User: A tryptophan on a short helix sits at the heart of this site on an S24 family peptidase from Nonomuraea. My binder is an antibody Fv.

Target: MRVRVEGDSMRPALVPGDWLLVRRGAAVRPGDLVVARLPGDPDQLIVKRAQWHGEEGWWLESDNQRAGGRRDSWDFGPVDEIVGRVVLRYWPLLRRR

Starting Fv: VH: QVQLQQSGADLVRPGASVKLSCTASGFTITTELLHWVKQRPEQGLEWIGRIFQYRGFTKYAPKFQDKATLTADTSSNTAYLQLSSLTSEDTAVYYCGRNMTKPSWGQGTTLTVSS VL: DIVMTQSQKLMSTSVGDRVSITCKASQIVSNYVAWYQQKPGQSPKPLIYLNYNRFTGVPDRFTGSGSGTDFTLTINNVQSDDLADYFCLQLDPLYSTFGAGTKLELK

This is the structural model for those sequences.
């Protein structure tokens, strides 16, 4: 599946406008970039770093903790379902700032 | 603006129960982790537990497992800390807060347990 | 359970001094440590999160350091406004624990 990055929560690894190739149902390891559904708004997809897996699910964190209003597992707790693992940032090929 | 407004000071008798409230504005309380903390007079902070109502999670520190009950209500955007079998040890200020890394704390509720 | 130990309950200092407040975890906790400040009659105020990051509005004279089990909050050039209680906090994704606190007072 293809996902476009919005917002600044995953800077510097991902910036708004990046296009991601996501493998649905892929095995997830600590440190992987993943797509999950926002708790309380499951139609909204989020891109986060999977930090660890416990009894209550995956702990997800934003790479950019300086951005105000960032929602990750510090706000909404661990999640039980990962939509997929990010396998490639395929566009743009060369980033301009 | 994110704010947490706590209920006013309460005076209760030993052996009673009390329910302290924490109402959120600027975010939906039931889809976020909400923490409760106790501070006895002239003493440090104690973590009571946390609630995430959306997924039905609660977690309590062992000391509070049989003392505290955490609930939340989506329609009023309010979380509750219920304390049972009150003793003088429960006399404290109680805080609710979100996200312990970058917290937004309520103003605190003073509970006094006295005969 | 992770225990956070602040062995210094009370520290006396002077304006302009450098103060180091220590906190020891009972097991390795990575960077999941925070520091809070509390003045009498006020709610706890966050200073440092994830061990190294200053919360918005916190002066750069406050720094967090350490790793593994040993963590330090350093206050350079202490001001009278810095006289408060300081708590370390372990940020476990499942639950959190506070240190007992260190009171900083003027000599």
């Amino acid at each position: 599946m293809r996902v476009r990055v919005e917002g600044d929560s995953m800077r510097p690894a991902l910036v708004p406008g990046d296009w991601l190739l996501v493998r649905r149902g892929a095995a997830v390891r600590p440190g992987d970039l993943v797509v999950a559904r926002l708790p309380g708004d499951p139609d909204q997809l989020i891109v986060k770093r999977a930090q660890w897996h416990g009894e209550e699910g995956w702990w997800l964190e934003s790479d950019n903790q300086r951005a105000g209003g960032r929602r990750d597992s510090w706000d909404f707790g661990p999640v039980d379902e990962i939509v997929g693992r990010v396998v490639l940032r395929y566009w743009p090929l060369l980033r301009r700032r | 603006q994110v704010q947490l407004q706590q209920s006013g000071a309460d005076l209760v008798r030993p052996g009673a129960s009390v329910k302290l409230s924490c109402t959120a504005s600027g975010f939906t309380i039931t889809t976020e982790l909400l923490h409760w903390v106790k501070q006895r007079p002239e003493q440090g902070l104690e973590w009571i537990g946390r609630i995430f109502q959306y997924r039905g999670f609660t977690k309590y520190a062992p000391k509070f497992q049989d003392k505290a009950t955490l609930t939340a209500d989506t329609s009023s955007n309010t979380a509750y800390l219920q304390l049972s079998s009150l003793t003088s040890e429960d006399t404290a200020v109680y805080y609710c807060g979100r996200n312990m890394t970058k917290p937004s704390w309520g103003q605190g509720t003073t509970l006094t347990v006295s005969s | 359970d992770i225990v956070m130990t602040q062995s210094q309950k009370l520290m006396s200092t002077s304006v302009g001094d450098r103060v180091s407040i220590t906190c020891k975890a009972s097991q390795i906790v990575s960077n999941y440590v925070a520091w809070y400040q509390q003045k009498p009659g006020q709610s706890p105020k966050p200073l440092i999160y994830l061990n190294y990051n200053r919360f918005t509005g916190v002066p750069d004279r406050f720094t967090g350091s350490g790793s593994g089990t040993d963590f330090t909050l350093t206050i350079n050039n202490v001001q009278s406004d810095d006289l408060a209680d300081y708590f370390c906090l372990q940020l476990d994704p499942l639950y959190s624990t506070f240190g007992a606190g260190t009171k900083l007072e003027l000599k």

How do they meet?

Advisor: Every structure and outcome here is a computed prediction, and none is a bench measurement. Binder residues carry HC or LC for heavy or light chain, numbered sequentially along each; unprefixed residues are the target's.

That tryptophan, W74, lies among HC N99, HC T101, LC Y32, LC L50 and LC L91. The acidic E56, D75 and D80 pair with HC R50, HC R98 and HC R55, respectively. This design is the first baseline.

User: What's HC F57D likely to do to binding?

Advisor: Likely diminish it sharply. HC F57, in CDR-H2, rests against E56, and the mutant has no reliable bound arrangement. Aspartate probably trades that packing for repulsion between two acids.

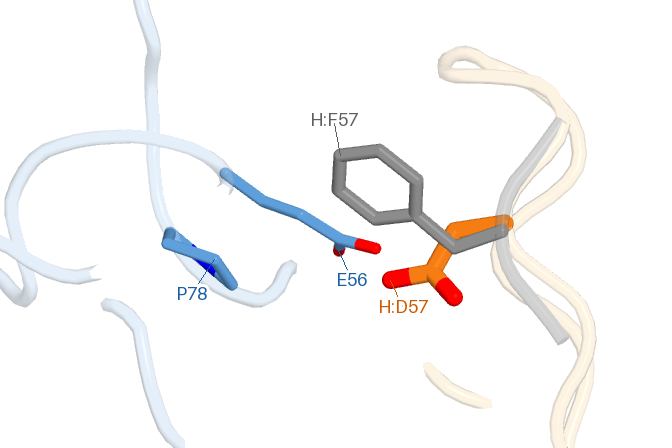
HC F57D near target E56 and P78, with the old side chain gray, the new one orange and target residues blue. Throughout, dashed lines are the polar contacts of just the one model drawn; the text goes by what most predictions agree on, which may be fewer bonds.

User: Is HC F52Y + HC K102G + LC P93E a poorer binder than the baseline?

Advisor: Yes, it is predicted to be far poorer. In the baseline, HC F52 lies against F76, HC K102 grazes Q65 and A67, and LC P93 meets W52 and W59. The mutant cannot be placed with confidence. Glutamate may suit those tryptophans badly, or glycine may loosen CDR-H3, but no swap is isolated.

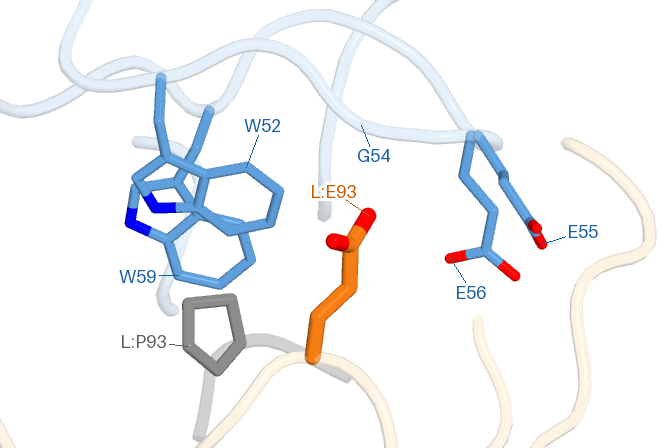
LC P93E overlaid on the earlier pose, near target W52, E55, E56 and W59.

User: Does LC L50M retain, exceed or fall short of the baseline's binding?

Advisor: It is expected to retain it. Methionine touches Q65 and W74 from CDR-L2 just as leucine does, so either mid-sized hydrophobic side chain seems to serve. The baseline keeps leucine.

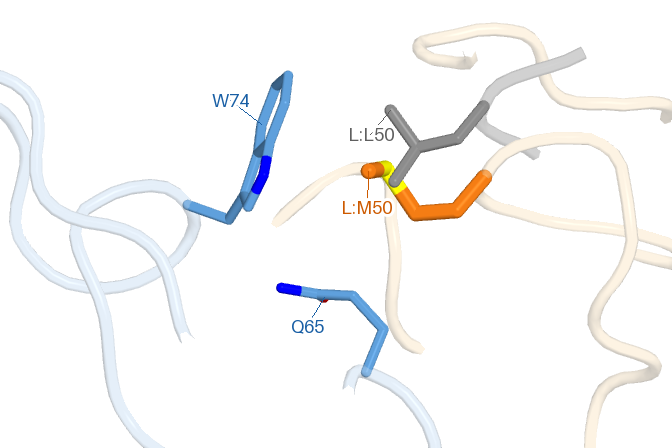
LC L50M beside target Q65 and W74.

User: Tell me whether HC F52Y + HC F57L + HC K102R affects binding.

Advisor: It seems to: predicted binding improves. HC Y52 keeps the contact with F76, hydrogen-bonds to its backbone and reaches G77. HC L57 still leans on E56. Where lysine only grazes the target, HC R102 forms a salt bridge with D75, though near the positive R70. The new polar contacts may help, but the credit cannot be divided. All three swaps enter the baseline.

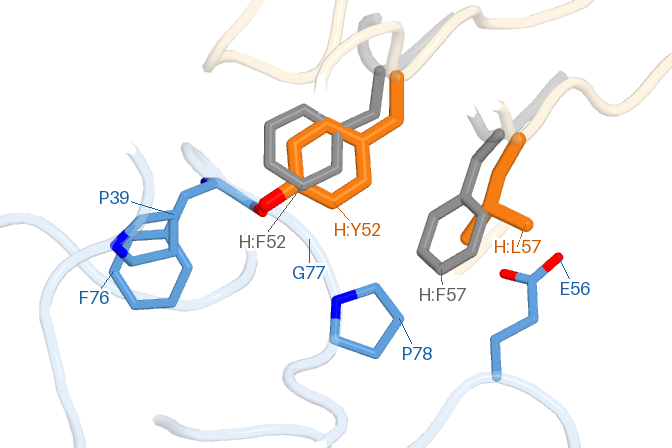
HC F52Y + HC F57L with target P39, E56, F76, G77 and P78.

User: Does HC R102K + LC Y32F bind more tightly or more loosely than the baseline?

Advisor: More loosely, by prediction. HC K102 keeps the D75 salt bridge. LC F32, in CDR-L1, still touches W74 but lacks the hydroxyl that bonds to E61. Elsewhere, LC L50 leaves W74 and LC N53 gains a hydrogen bond to R66. The lost E61 bond is a plausible cause, though the swaps come together.

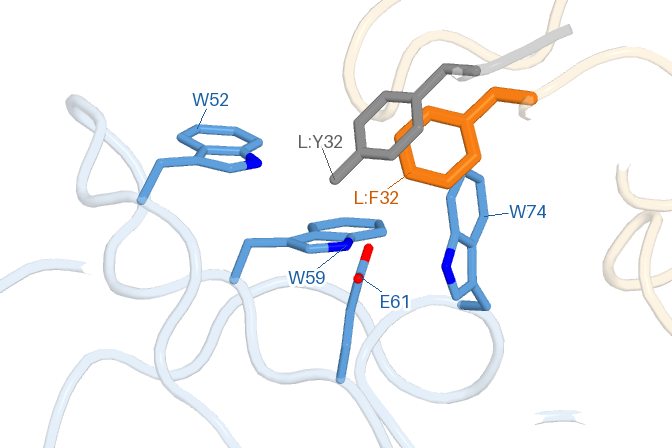
LC Y32F among target W52, W59, E61 and W74.

User: What's LC P93K + LC Y95P likely to do to binding?

Advisor: Likely nothing. In CDR-L3, LC K93 gives up proline's packing against W52 and W59, while LC position 95 has no lasting contact either way. HC R102 gains contact with R70, and LC L50 loses W74. The proline's packing appears dispensable here, but neither swap is kept.

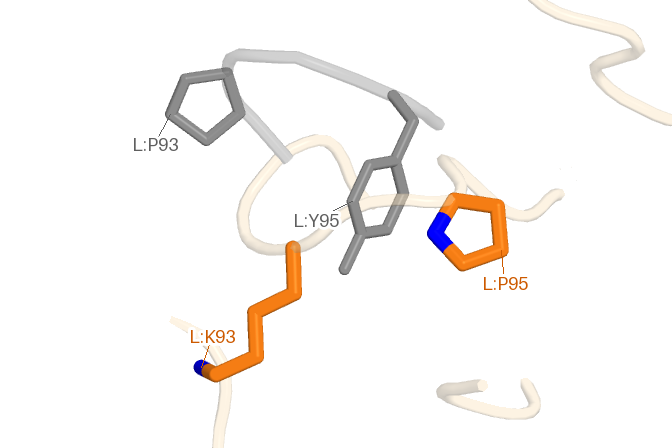
LC P93K + LC Y95P, with the old binder overlaid on the new pose and no target residue close enough to draw.

User: Is HC N99Y a poorer binder than the baseline?

Advisor: Yes, a much poorer one as modelled. HC N99, in CDR-H3, touches W74 and hydrogen-bonds to D75; with tyrosine, no dependable complex emerges. Tyrosine may fit this spot badly, but that doesn't reveal whether its ring or its hydroxyl is responsible.

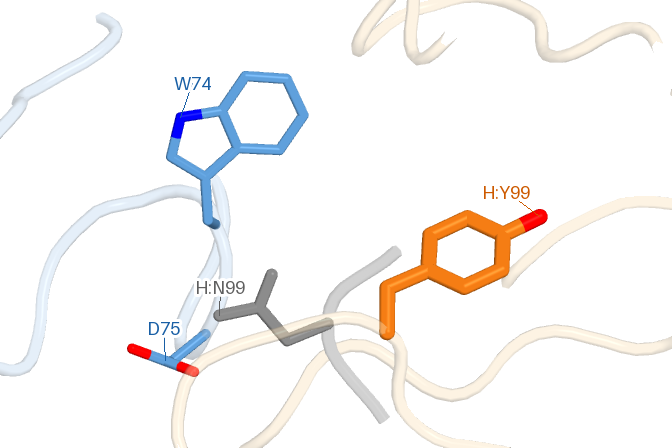
HC N99Y beside target W74 and D75.

User: Determine whether HC R55K + HC R102I + LC L50R retains, exceeds or falls short of the baseline's binding.

Advisor: It is predicted to fall far short. HC R55 bonds to the backbones of E56 and P78 and pairs with D80, HC R102 pairs with D75, and LC L50 touches Q65 and W74. The mutant's placement is uncertain. Any swap could hurt: lysine has fewer hydrogen-bond donors, isoleucine cannot form a salt bridge, and arginine brings charge to a packing position.

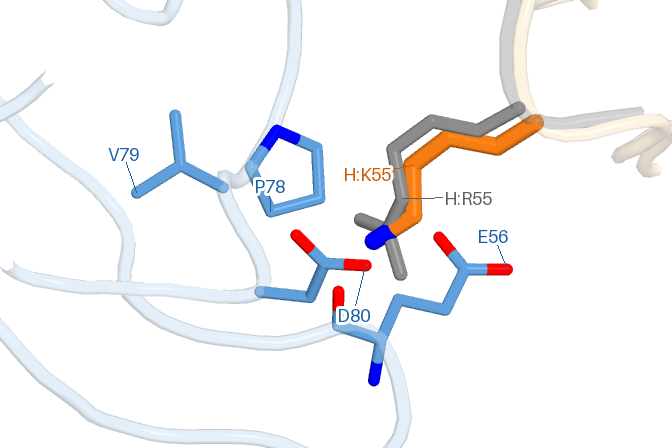
HC R55K overlaid on the earlier pose, near target E56, P78, V79 and D80.

User: Tell me whether HC R50N affects binding.

Advisor: It seems to: computed binding weakens greatly. HC R50, in CDR-H2, forms a salt bridge with E56, and the mutant finds no convincing fit. Asparagine is shorter and neutral, which suggests that this charge pair is an anchor.

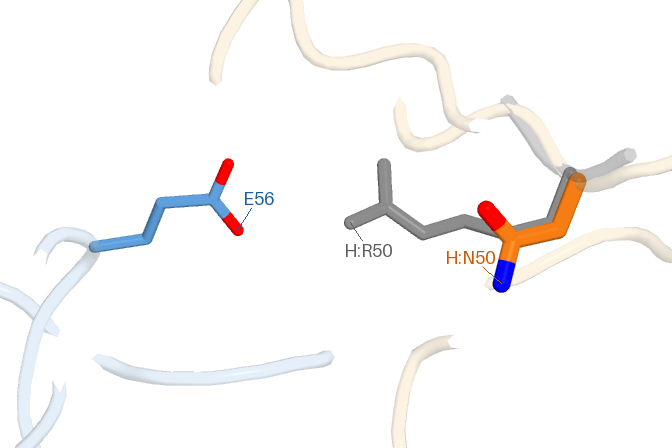
HC R50N beside target E56.

User: Does HC L57I + LC Y49W + LC P93A bind more tightly or more loosely?

Advisor: Far more loosely, the prediction says. HC L57 lies against E56, framework residue LC Y49 touches Q65 and bonds to its backbone, and LC P93 meets W52 and W59. No trustworthy arrangement remains. Replacing tyrosine's hydroxyl with a bulkier ring system may matter, as may isoleucine's branching, but the causes stay entangled.

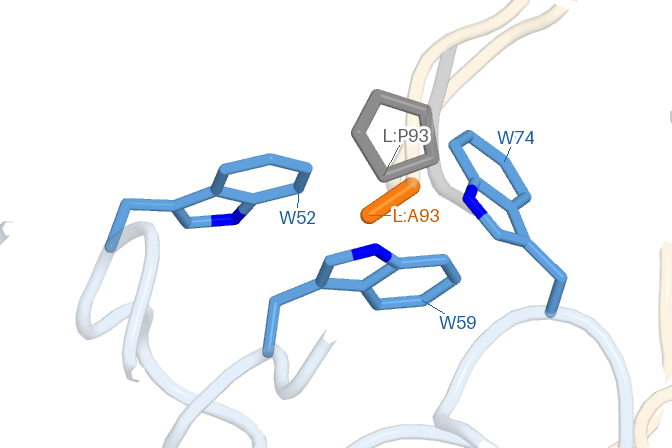
LC P93A near target W52, W59 and W74.

User: What's LC Y32H likely to do to binding?

Advisor: Likely enhance it. Histidine preserves both the E61 hydrogen bond and the W74 packing. LC P93 now reaches W74 and LC L94 reaches W52, while HC T31 loses G40 and LC L50 loses W74. The smaller polar ring may let CDR-L3 settle against the tryptophans. This swap joins the baseline.

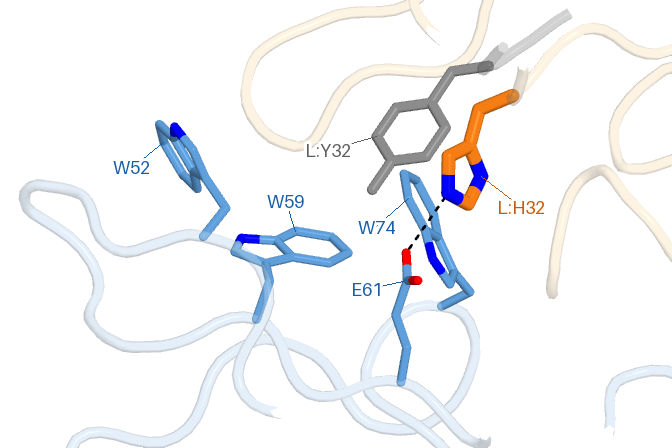
LC Y32H among target W52, W59, E61 and W74.

User: Is HC L33K a poorer binder than the baseline?

Advisor: Yes, it is expected to be far poorer. HC L33, in CDR-H1, nestles against W59, W74 and G77 while its backbone bonds to that of D75. The mutant has no well-defined binding mode, probably because lysine buries a charge among aromatic rings.

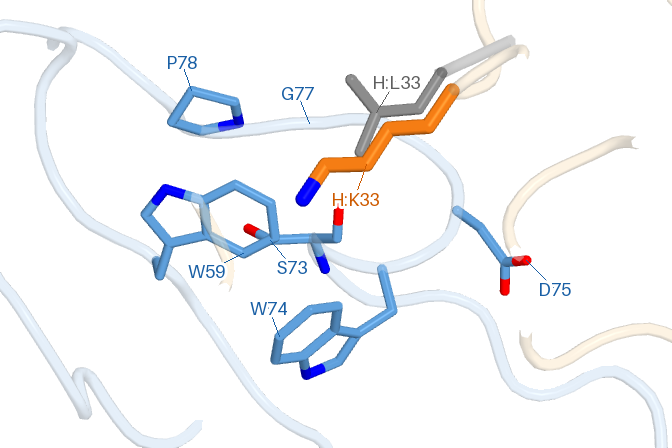
HC L33K overlaid on the earlier pose, near target W59, W74, D75 and G77.

User: Does HC Y54R + HC R55D retain, exceed or fall short of the baseline's binding?

Advisor: It falls far short in the prediction. HC Y54 covers P39 and G40 and bonds to the G40 backbone, while HC R55 holds E56, P78 and D80. The mutant cannot be positioned reliably. Reversing the charge opposite D80 looks costly, and losing the ring may be too.

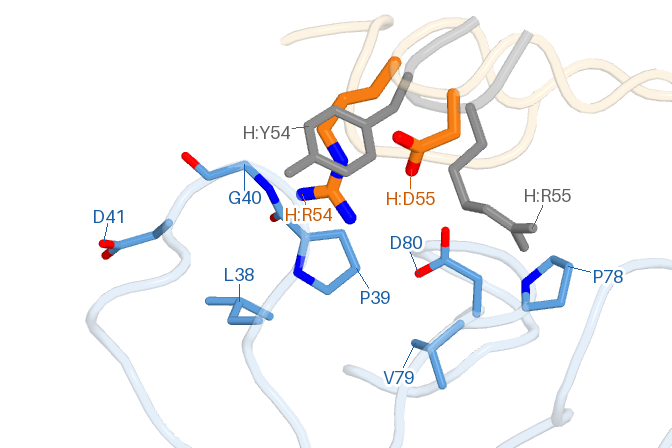
HC Y54R + HC R55D overlaid on the earlier pose, near target P39, G40, P78 and D80.

User: Tell me whether HC Y54D alone affects binding.

Advisor: It seems to: modelled binding weakens severely. Aspartate keeps none of tyrosine's hold on P39 and G40, and the binder shifts. HC E32 loses its salt bridge to R71, and HC Y52 loses its F76 bond and G77 contact. New contacts from HC L33 to D75 and HC R55 to the F76 backbone apparently don't compensate. The ring may brace CDR-H2.

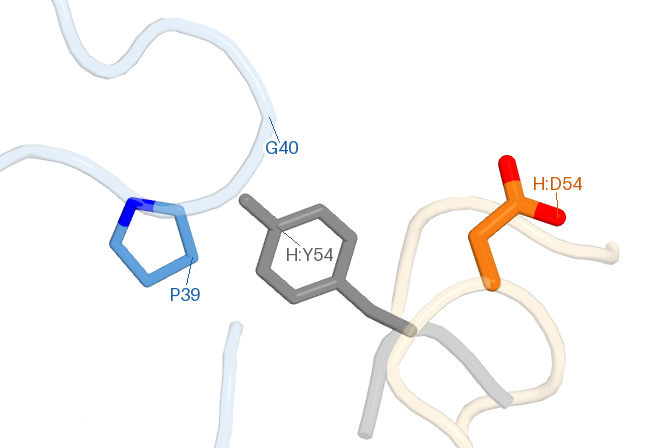
HC Y54D beside target P39 and G40.

User: Does HC Y52F + HC N99F bind more tightly or more loosely?

Advisor: More tightly, as computed. HC F52 drops the F76 hydrogen bond but keeps its packing and adds P39. HC F99 gives up asparagine's contacts with W74 and D75 and makes no steady ones. Meanwhile, the HC T101 backbone bonds to D75, HC R50 reaches W59, HC T31 regains G40, and HC E32 no longer sits near the like-charged D75. LC H32 loses its E61 bond, and LC L50 leaves Q65.

The benefit may therefore be indirect, and neither swap can claim it alone. The contacts don't explain why phenylalanine is accepted at HC position 99 when tyrosine, in a different background, is not. Both swaps are kept.

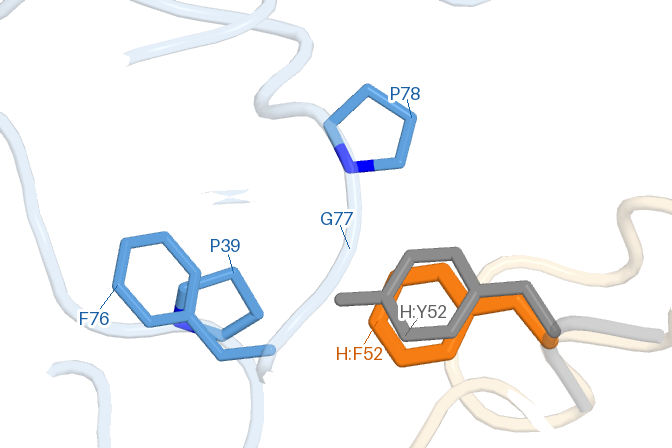
HC Y52F with target P39, F76, G77 and P78.

User: What's HC Y54T likely to do to binding?

Advisor: Likely diminish it. Threonine keeps P39 but loses G40. HC K59 gains a salt bridge with E55, yet LC N31 loses its bond to Q65, LC H32 its packing against D72, and LC L91 its backbone bond to W74. A small neutral side chain seems to replace only part of the ring's surface.

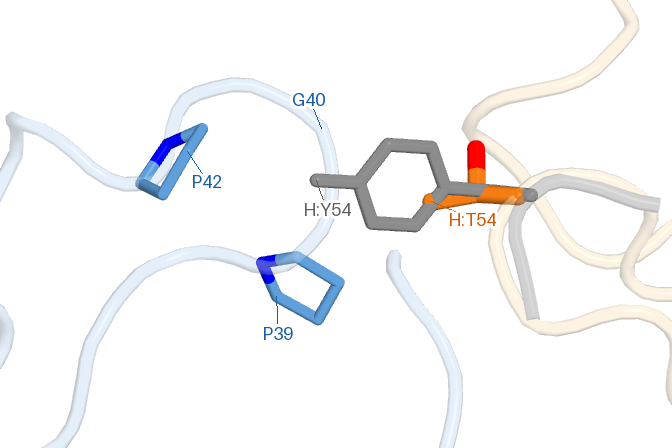
HC Y54T near target P39, G40 and P42.

User: Which design comes out best overall?

Advisor: The baseline carrying HC F57L + HC N99F + HC K102R + LC Y32H, with HC position 52 back at phenylalanine. It is predicted to bind far better than the start, with a confidently modelled interface.

Its sequence: VH: QVQLQQSGADLVRPGASVKLSCTASGFTITTELLHWVKQRPEQGLEWIGRIFQYRGLTKYAPKFQDKATLTADTSSNTAYLQLSSLTSEDTAVYYCGRFMTRPSWGQGTTLTVSS VL: DIVMTQSQKLMSTSVGDRVSITCKASQIVSNHVAWYQQKPGQSPKPLIYLNYNRFTGVPDRFTGSGSGTDFTLTINNVQSDDLADYFCLQLDPLYSTFGAGTKLELK

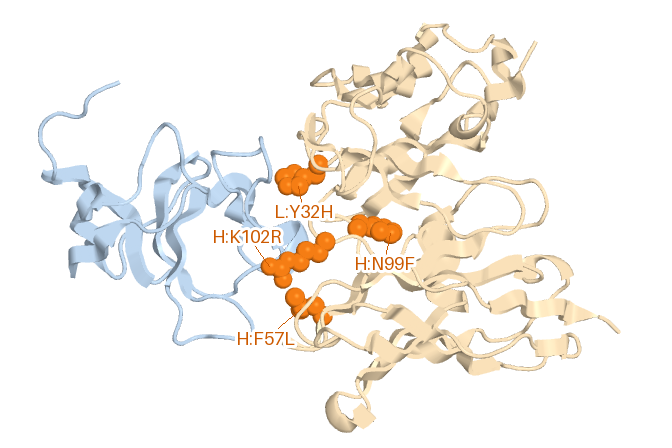
The whole final complex, with the target pale blue, the binder pale orange and side chains that differ from the start as orange spheres.

User: What does this target want from a binder?

Advisor: The predictions favor uncharged packing around W74 and its neighbors W52 and W59, supplied by HC L33, LC L91, LC P93 and LC L94, though the proline seems replaceable. At LC position 32 they favor histidine, a compact ring that packs against W74 and can hydrogen-bond to a nearby acid, D72 in the best design.

In CDR-H2, they favor arginines at HC positions 50 and 55, facing E56 and D80, and aromatic rings at HC positions 52 and 54, covering F76 to P78 and the P39–G40 loop. Leucine suits HC position 57. HC F99 and HC R102 belong to improved combinations without being tested alone, and D75 ends up held by HC T101 and the HC L33 backbone.

The predictions argue against aspartate at HC positions 54 and 57, lysine at HC position 33, tyrosine at HC position 99, shrinking HC Y54, and giving up the charge of HC R50.